# Designing a nanobody against a bacterial SMI1/KNR4 family protein

The target is a bacterial protein of the SMI1/KNR4 family: MDFETFRKAIKKEKTEKPILFELEHDDIPTMKDVIAFHKQYQILLPEKYIQVLLNFGGGYFGYANIYSIDKDSYFFIFNHNPVKVENLLFIADNGCGDYYALRVDNNKCSDKIVFYEHESNTVQDTDFSDILEYLVKVGLHQQ

The starting design is a nanobody of 112 residues: EVQLVESGGGLVQAGGSLRLSCVASGISLSEYDVAWYRQPPGNERDWVATILGDLEFYADSVKGRFTVSRDNAKNTLYLQMNSLEPEDTATYYCWDYENDIWGQGTLVTVSS

Predicted structure:
């Protein structure tokens, strides 16, 4: 999904269901904050993930969430690591102990979303090719 | 000693183009994140464009018109500015996050 299509989906949903955008989320980070995060944690988030943070912040997004780069936030991405799984970065959860994640290779995250199921300790592919698809389909309940 | 020197500013008509250069010394741009900022007259410095790893990021106001690039052999960061508008009038700076160092700036004036 491109970011312009994503922005249109949000504008439509804000008109129809404004309450979905009034849930708890972080303040919008600056590009200085993004640079600082990259230098401190040596991990490069996907461009679309960074664009979501720069436009909406981390936290709740409709019926979904997305972790943030704000180290002082409840939603800080490295505060949500109850299970260590090599080469995965947990970026969201379903509130039931399962996680949405990105595969990490040489400190670079892939765009495709995978699902970690806690009961089986398995990683499953999803139909979400990027974070924008996850947020629209899970967060906004759109197709 | 870390130094950043901007150049390429000047007076240009709306719709015109300029290319800015930021020459670094004392650091290698292959290892350091350096960003473009601008300060419009009477305003605060605003972020313009950054290269982070191999990804390029742009402020919404310049996306599609400006292109940031890096030449590691010349230790130089570039900003190609196309379709310039009067609102692009500012002093343009490069900034080194690691050392918190700013260049002296280069003035861009876009006339209508």
């Amino acid at each position: 999904m491109d970011f312009e299509t994503f922005r249109k989906a949000i504008k439509k949903e804000k008109t129809e269901k404004p309450i979905l955008f009034e849930l708890e989320h972080d303040d919008i980070p600056t590009m200085k904050d993004v640079i600082a995060f990259h230098k401190q944690y040596q991990i490069l988030l996907p461009e679309k993930y960074i664009q979501v943070l720069l436009n909406f912040g981390g936290g709740y997004f409709g019926y979904a969430n997305i972790y943030s780069i704000d180290k002082d936030s409840y939603f800080f991405i490295f505060n949500h690591n109850p299970v260590k799984v090599e080469n995965l970065l947990f970026i969201a959860d379903n509130g039931c102990g399962d996680y949405y994640a990105l595969r990490v290779d040489n400190n670079k995250c892939s765009d495709k979303i995978v699902f970690y199921e806690h009961e089986s300790n398995t990683v499953q592919d999803t139909d979400f090719s990027d974070i924008l698809e996850y947020l629209v389909k899970v967060g906004l309940h759109q197709q | 000693e870390v130094q950043l020197v901007e150049s390429g500013g000047g007076l240009v008509q709306a719709g015109g183009s300029l290319r800015l250069s930021c020459v670094a010394s004392g650091i290698s741009l292959s290892e350091y994140d350096v960003a473009w900022y601008r300060q419009p007259p009477g305003n605060e410095r605003d972020w313009v464009a950054t290269i982070l790893g191999d990804l390029e990021f742009y402020a919404d106001s310049v996306k599609g018109r400006f292109t940031v690039s890096r030449d590691n052999a010349k230790n130089t960061l570039y900003l190609q500015m196309n379709s310039l508008e009067p609102e692009d009038t500012a002093t343009y700076y490069c900034w080194d996050y690691e050392n918190d160092i700013w260049g002296q700036g280069t003035l861009v004036t876009v006339s209508s």

Residues are numbered sequentially along each chain, not by an antibody scheme. All structures and outcomes here are model predictions, and experiments might tell a different story.

The nanobody sits against a largely helical surface. In CDR2, Thr50, Leu52, Leu55 and Phe57 cover a patch formed by the target's Met31, Ile35, His38, Leu44, Glu47 and Ile50, while Asp54 pairs with the target's Lys108. Asp33 in CDR1 and Tyr97 in CDR3 both meet the target's Ile35 and Lys39. The binder's Trp47 rests on Met31, and its Tyr37 and Trp95 on Lys32.

Each trial makes one replacement in the working design, the best so far, and is compared with it.

## Trial 1: E56H

What happens when Glu56 in CDR2 becomes histidine?

Predicted affinity rises, and E56H enters the working design. Both side chains only graze the target's Glu47, so the benefit may come from removing a negative charge near another. Elsewhere, the binder's Leu52 gains contact with the target's Leu44, although its Lys63 comes close to the similarly charged target Arg7.

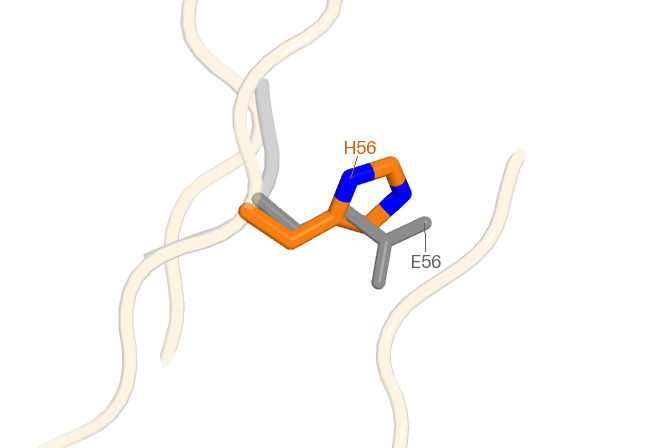
E56H is shown with the old side chain in gray and the new in orange; target residues, blue in these close-ups, are too distant to appear. Throughout, dashed lines are the polar contacts of just the one model drawn; some don't hold up in repeat predictions, and the text doesn't count them.

## Trial 2: G53D

How does aspartate fare in place of Gly53 in CDR2?

It brings a predicted loss, so glycine stays. Glycine hardly reaches the target's Leu44, whereas aspartate lies against it and forms a salt bridge with the target's Lys108. These additions do not explain the loss, though placing a charge against leucine may carry a cost.

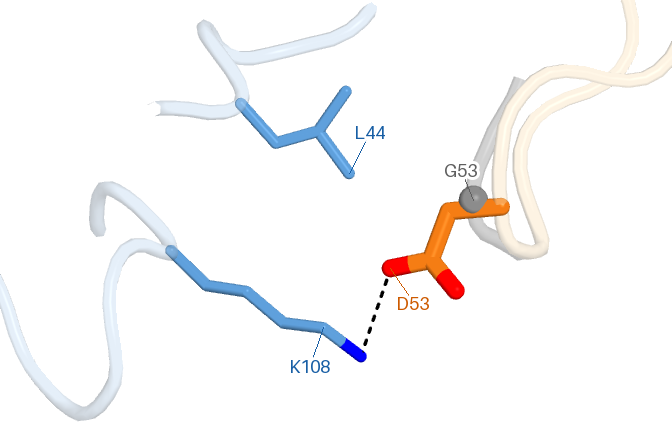
G53D is shown with the target's Leu44 and Lys108.

## Trial 3: F57I

What comes of exchanging Phe57 in CDR2 for isoleucine?

The design ranks higher, and F57I is carried forward. Phenylalanine touches the target's Met31, Glu47 and Ile50; isoleucine keeps only Ile50. The smaller side chain may let its neighbors settle, since the binder's Trp47 now reaches the target's Leu54, and its Lys63 leaves Arg7 to pair with Glu47. The binder's Asp33 also bridges to Lys39.

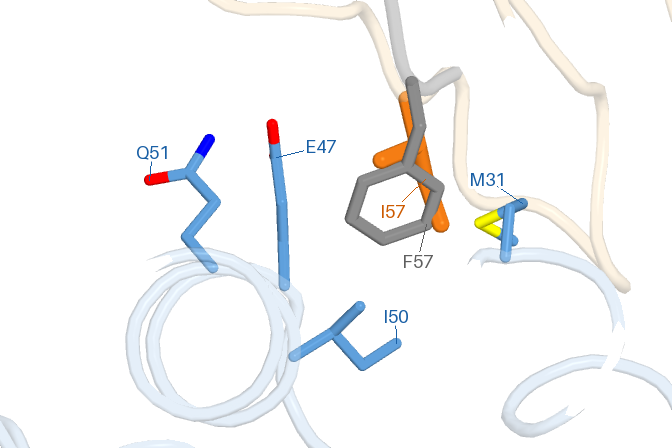
F57I is shown with the target's Met31, Glu47, Ile50 and Gln51.

## Trial 4: E98D

Does shortening Glu98 in CDR3 to aspartate matter?

The predicted effect is neutral, and glutamate remains. Either acid forms a salt bridge with the target's Lys39, whose long, flexible side chain can presumably accommodate both lengths.

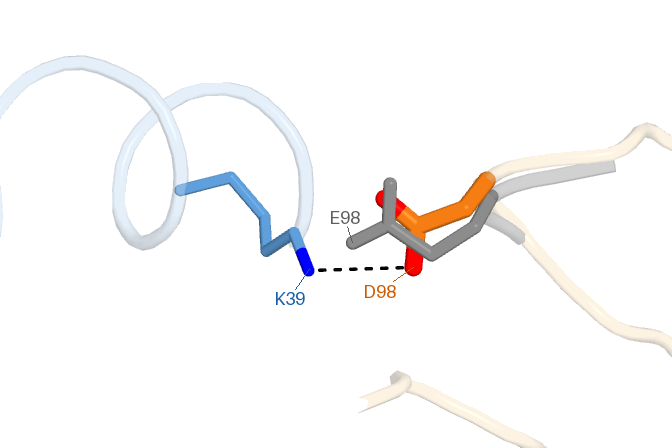
E98D is shown with the target's Lys39.

## Trial 5: L52R

What does arginine do in place of Leu52 in CDR2?

Predicted affinity falls sharply, and the replacement is dropped. Leucine nestles against the target's Ile35, His38 and Leu44. With arginine, the complex cannot be modelled reliably, so its contacts are unknown. A long, charged side chain is plausibly hard to bury in this mostly nonpolar spot.

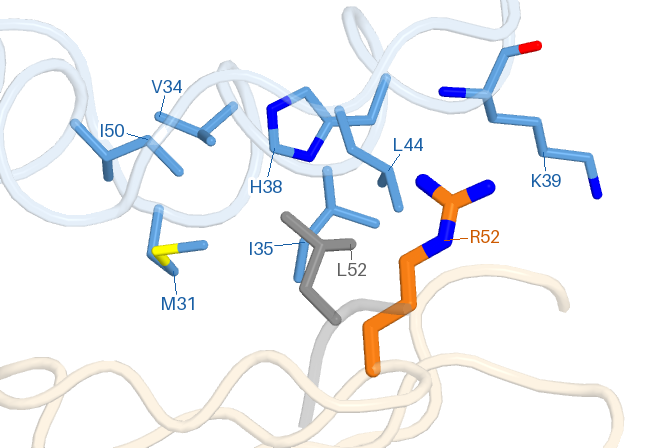
L52R is shown with target residues including Ile35, His38 and Leu44.

## Trial 6: Y97K

How does the design respond when Tyr97 in CDR3 becomes lysine?

It ranks about level, so tyrosine stays. Lysine keeps the contacts with the target's Ile35 and Ala36 but loses Lys39. The binder's Asp33 trades its salt bridge to Lys39 for a hydrogen bond to His38, and its Lys63 parts from Glu47, while its Tyr37 and Trp95 gain packing. The aromatic ring appears dispensable.

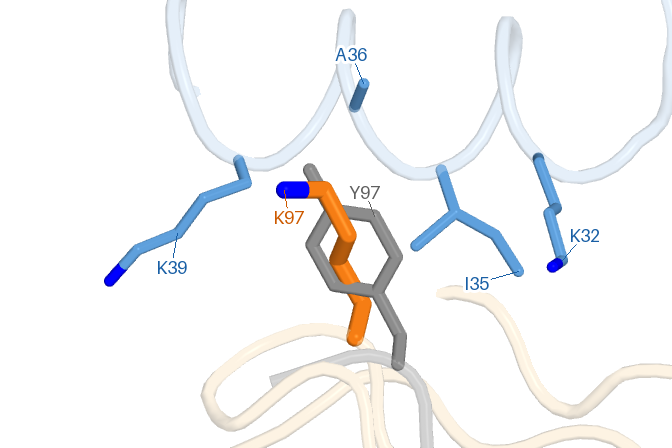
Y97K is shown with the target's Lys32, Ile35, Ala36 and Lys39.

## Trial 7: T50F

What follows from replacing Thr50 in CDR2 with phenylalanine?

Predicted affinity is essentially unchanged, and threonine is kept. Threonine touches the target's Met31, and the ring extends this to Val34 and Ile35. The binder's Tyr37 and Trp95 also reach Met31. There seems to be room for nonpolar bulk, but the extra contact brings no evident advantage.

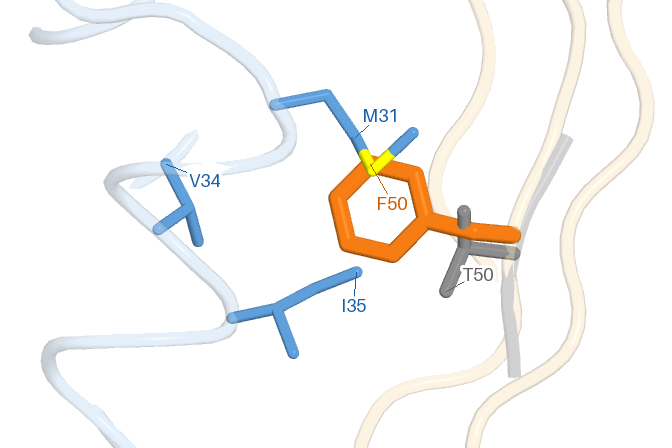
T50F is shown with the target's Met31, Val34 and Ile35.

## Trial 8: L52Q

How does glutamine compare with Leu52 in CDR2?

It is inferior by the score and is set aside. Glutamine retains leucine's contacts with the target's Ile35, His38 and Leu44, adding hydrogen bonds to His38 and the backbone of Ile35. Those bonds may not repay the cost of pulling a polar amide out of water.

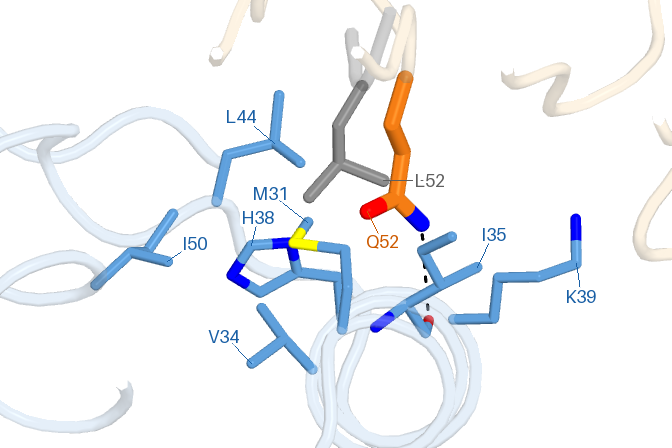
L52Q is shown with target residues including Ile35, His38 and Leu44.

## Trial 9: D33A

What is the effect of trimming Asp33 in CDR1 to alanine?

There is no clear predicted change, and aspartate stays. Alanine still touches the target's Ile35, but Lys39 loses its salt bridges to both this position and the binder's Glu98. The neighboring Tyr32 may compensate, settling against the target's Ile35 and His38 and hydrogen bonding to the backbone of Lys39.

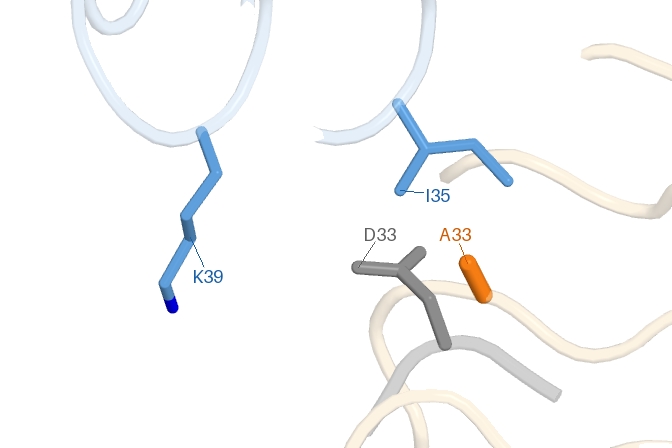
D33A is shown with the target's Ile35 and Lys39.

## Trial 10: G53S

What if Gly53 in CDR2 becomes serine?

The two rank about the same, so glycine remains. Serine turns a glancing approach to the target's Leu44 into proper contact. Since a small neutral side chain is tolerated, the earlier loss with aspartate probably reflects its charge or size more than a strict need for glycine.

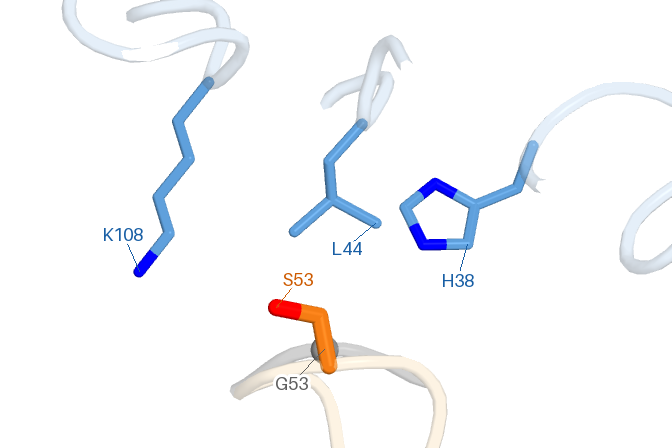
G53S is shown with the target's His38, Leu44 and Lys108.

## Trial 11: L52N

How does asparagine fare at the position of Leu52 in CDR2?

The predicted effect is negative, and leucine stays. Asparagine touches the target's Ile35 and hydrogen bonds to His38, but gives up leucine's packing against His38 and Leu44. The binder's Ile57 gains Met31 while its Leu55 loses Glu47. As with glutamine, a hydrogen bond seems a poor exchange for nonpolar surface.

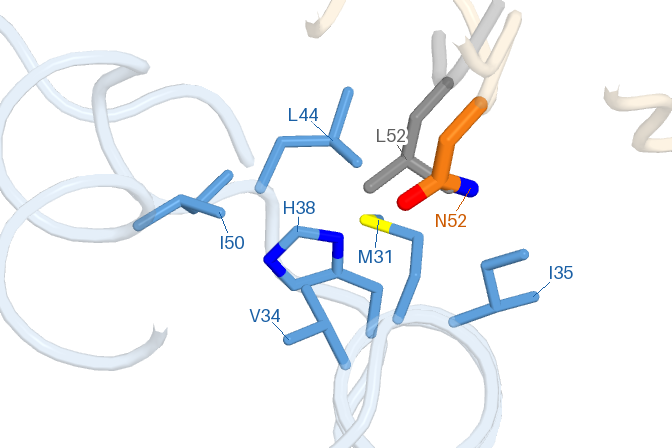
L52N is shown with target residues including Ile35, His38 and Leu44.

## Trial 12: T50R

What happens with arginine in place of Thr50 in CDR2?

The result is a large predicted loss, and T50R is discarded. Threonine rests on the target's Met31, but the arginine variant has no dependable modelled arrangement. Because bulky phenylalanine is tolerated, the likelier problem is a charge beside the target's nonpolar Met31 and Ile35.

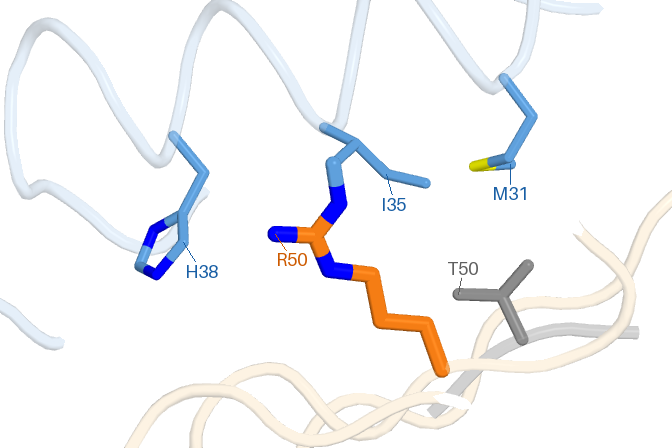
T50R is shown with the target's Met31, Ile35 and His38.

## Trial 13: D54W

What does swapping Asp54 in CDR2 for tryptophan do?

Predicted affinity falls, so aspartate is retained. Tryptophan lies against the target's Leu44 and Lys108 but cannot form aspartate's salt bridge with that lysine. The charge pair appears to be worth more than the added packing, though the ring's bulk could also contribute.

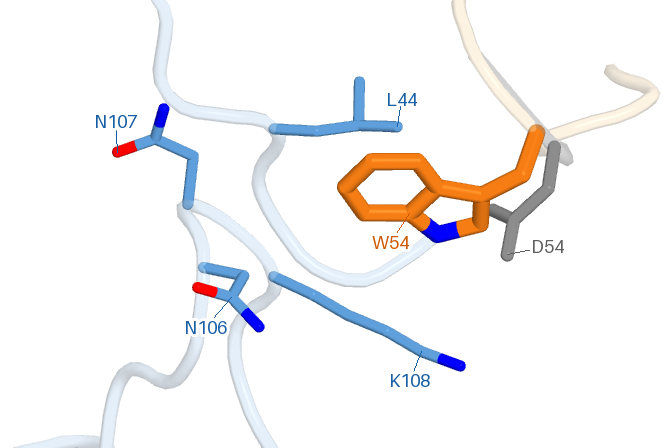
D54W is shown with the target's Leu44, Asn106, Asn107 and Lys108.

## Trial 14: L52H

Where does the design rank with histidine replacing Leu52 in CDR2?

It ranks lower, and leucine is kept. Histidine preserves the contacts with the target's Ile35, His38 and Leu44, reaches Met31 and hydrogen bonds to His38. The binder's Ile57 also gains Met31. The added contacts do not account for the loss, but a polar ring may suit this site poorly, as the amides do.

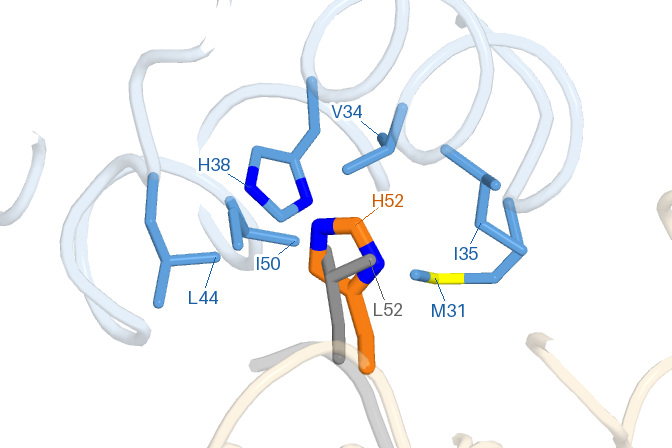
L52H is shown with target residues including Met31, Ile35, His38 and Leu44.

## Trial 15: Y97A

What comes of reducing Tyr97 in CDR3 to alanine?

There is a predicted gain, and Y97A joins the working design. Tyrosine lies across the target's Ile35, Ala36 and Lys39, whereas alanine only brushes Ile35. As in the lysine variant, the binder's Asp33 switches from Lys39 to His38, its Tyr37 gains Lys32 and its Lys63 loses Glu47, so those shifts alone cannot explain the gain. Here the binder's Leu52 also reaches Met31. Removing bulk, which lysine largely retains, may let the interface seat better.

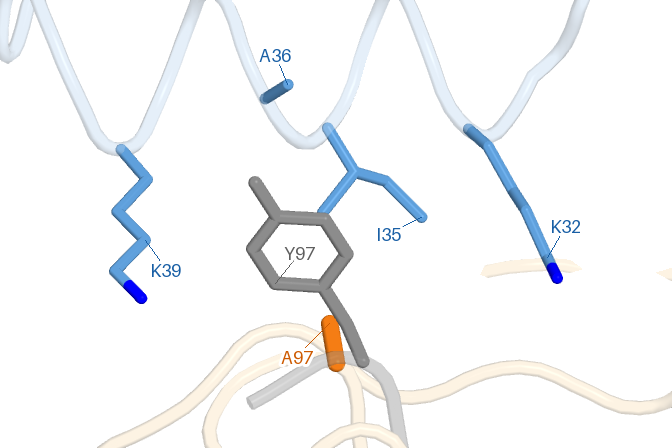
Y97A is shown with the target's Lys32, Ile35, Ala36 and Lys39.

## Trial 16: D33L

Does leucine in place of Asp33 in CDR1 make a difference?

Predicted affinity holds about steady, and aspartate remains. Its hydrogen bond to the target's His38 disappears, and leucine finds no lasting contact. The binder's Tyr32 again steps in, bonding to His38 and touching Ile35 and Lys39, while its Leu52 loses Met31 and Leu44. This loop seems to have alternative ways of meeting the helix.

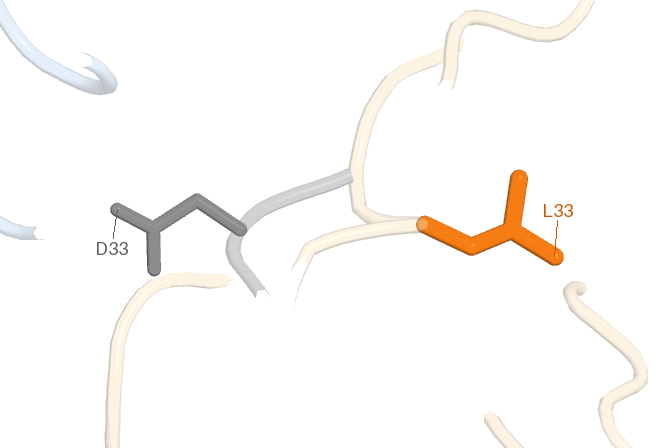
D33L is shown with the old binder laid onto the new pose and no target residue near enough to draw.

## Trial 17: L52P

What happens when Leu52 in CDR2 becomes proline?

The design ranks far lower, and the replacement is rejected. Leucine now spans the target's Met31, Ile35, His38 and Leu44, of which proline keeps only Leu44. Contact with Ile35 also passes from the binder's Trp95 to its Ala97. Proline is nonpolar, but it probably lacks the reach to fill the site and may distort the loop.

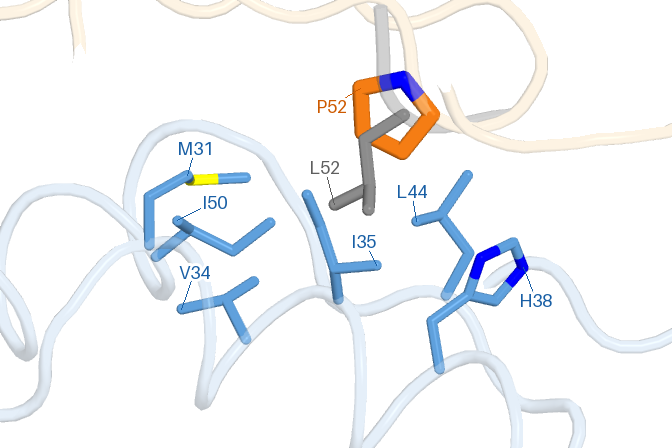
L52P is shown with target residues including Met31, Ile35, His38 and Leu44.

## Trial 18: L52I

How does isoleucine compare with Leu52 in CDR2?

The predicted effect is negligible, so leucine stays. Isoleucine maintains the contacts with the target's Met31, Ile35, His38 and Leu44 and adds Val34. Matching leucine's size and nonpolar character appears to be enough, whichever way the side chain branches.

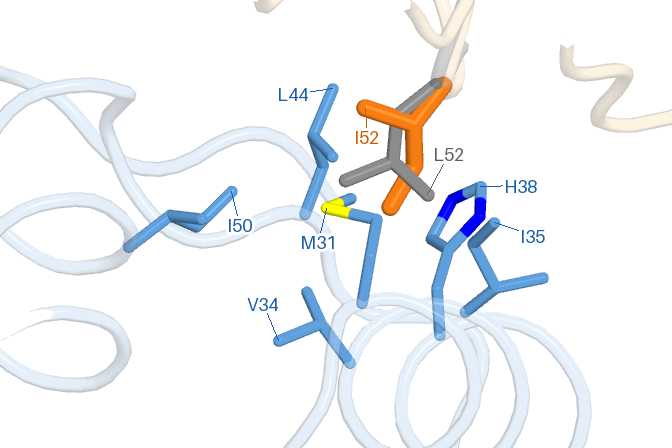
L52I is shown with target residues including Met31, Val34, Ile35, His38 and Leu44.

## The final design

The best design overall carries E56H, F57I and Y97A: EVQLVESGGGLVQAGGSLRLSCVASGISLSEYDVAWYRQPPGNERDWVATILGDLHIYADSVKGRFTVSRDNAKNTLYLQMNSLEPEDTATYYCWDAENDIWGQGTLVTVSS

It shows a large predicted gain over the start, and its interface is modelled with confidence.

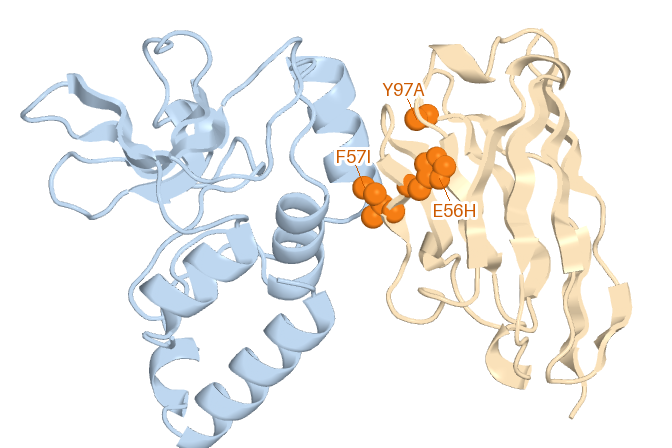
The whole final complex is shown with the target in pale blue, the binder in pale orange and the side chains that differ from the start as orange spheres.

## What this target wants from a binder

The predictions favor a nonpolar center over the target's Met31, Ile35, His38 and Leu44. Binder position 52 is the most demanding of those tested: leucine or isoleucine suits it, while glutamine, asparagine and histidine rank lower despite their hydrogen bonds. Position 50 accepts threonine or phenylalanine. In the final model, the binder's Trp47, Leu55 and Ile57 extend the packing to Leu54, Glu47 and Ile50, and its Tyr37, Trp95 and Trp102 cover Lys32.

Around this center, the binder's Asp54, Asp60 and Glu98 pair with the target's Lys108, Arg7 and Lys39. The predictions favor keeping Asp54, accept either acid at 98 and tolerate alanine or leucine at 33. They prefer histidine to glutamate at 56, and smaller side chains at 57 and 97, where isoleucine and alanine outrank the original aromatics despite touching less of the target.

The replacements to avoid, by these predictions, are above all arginine at 50 or 52 and proline at 52, followed by polar residues at 52, aspartate at 53 and tryptophan at 54.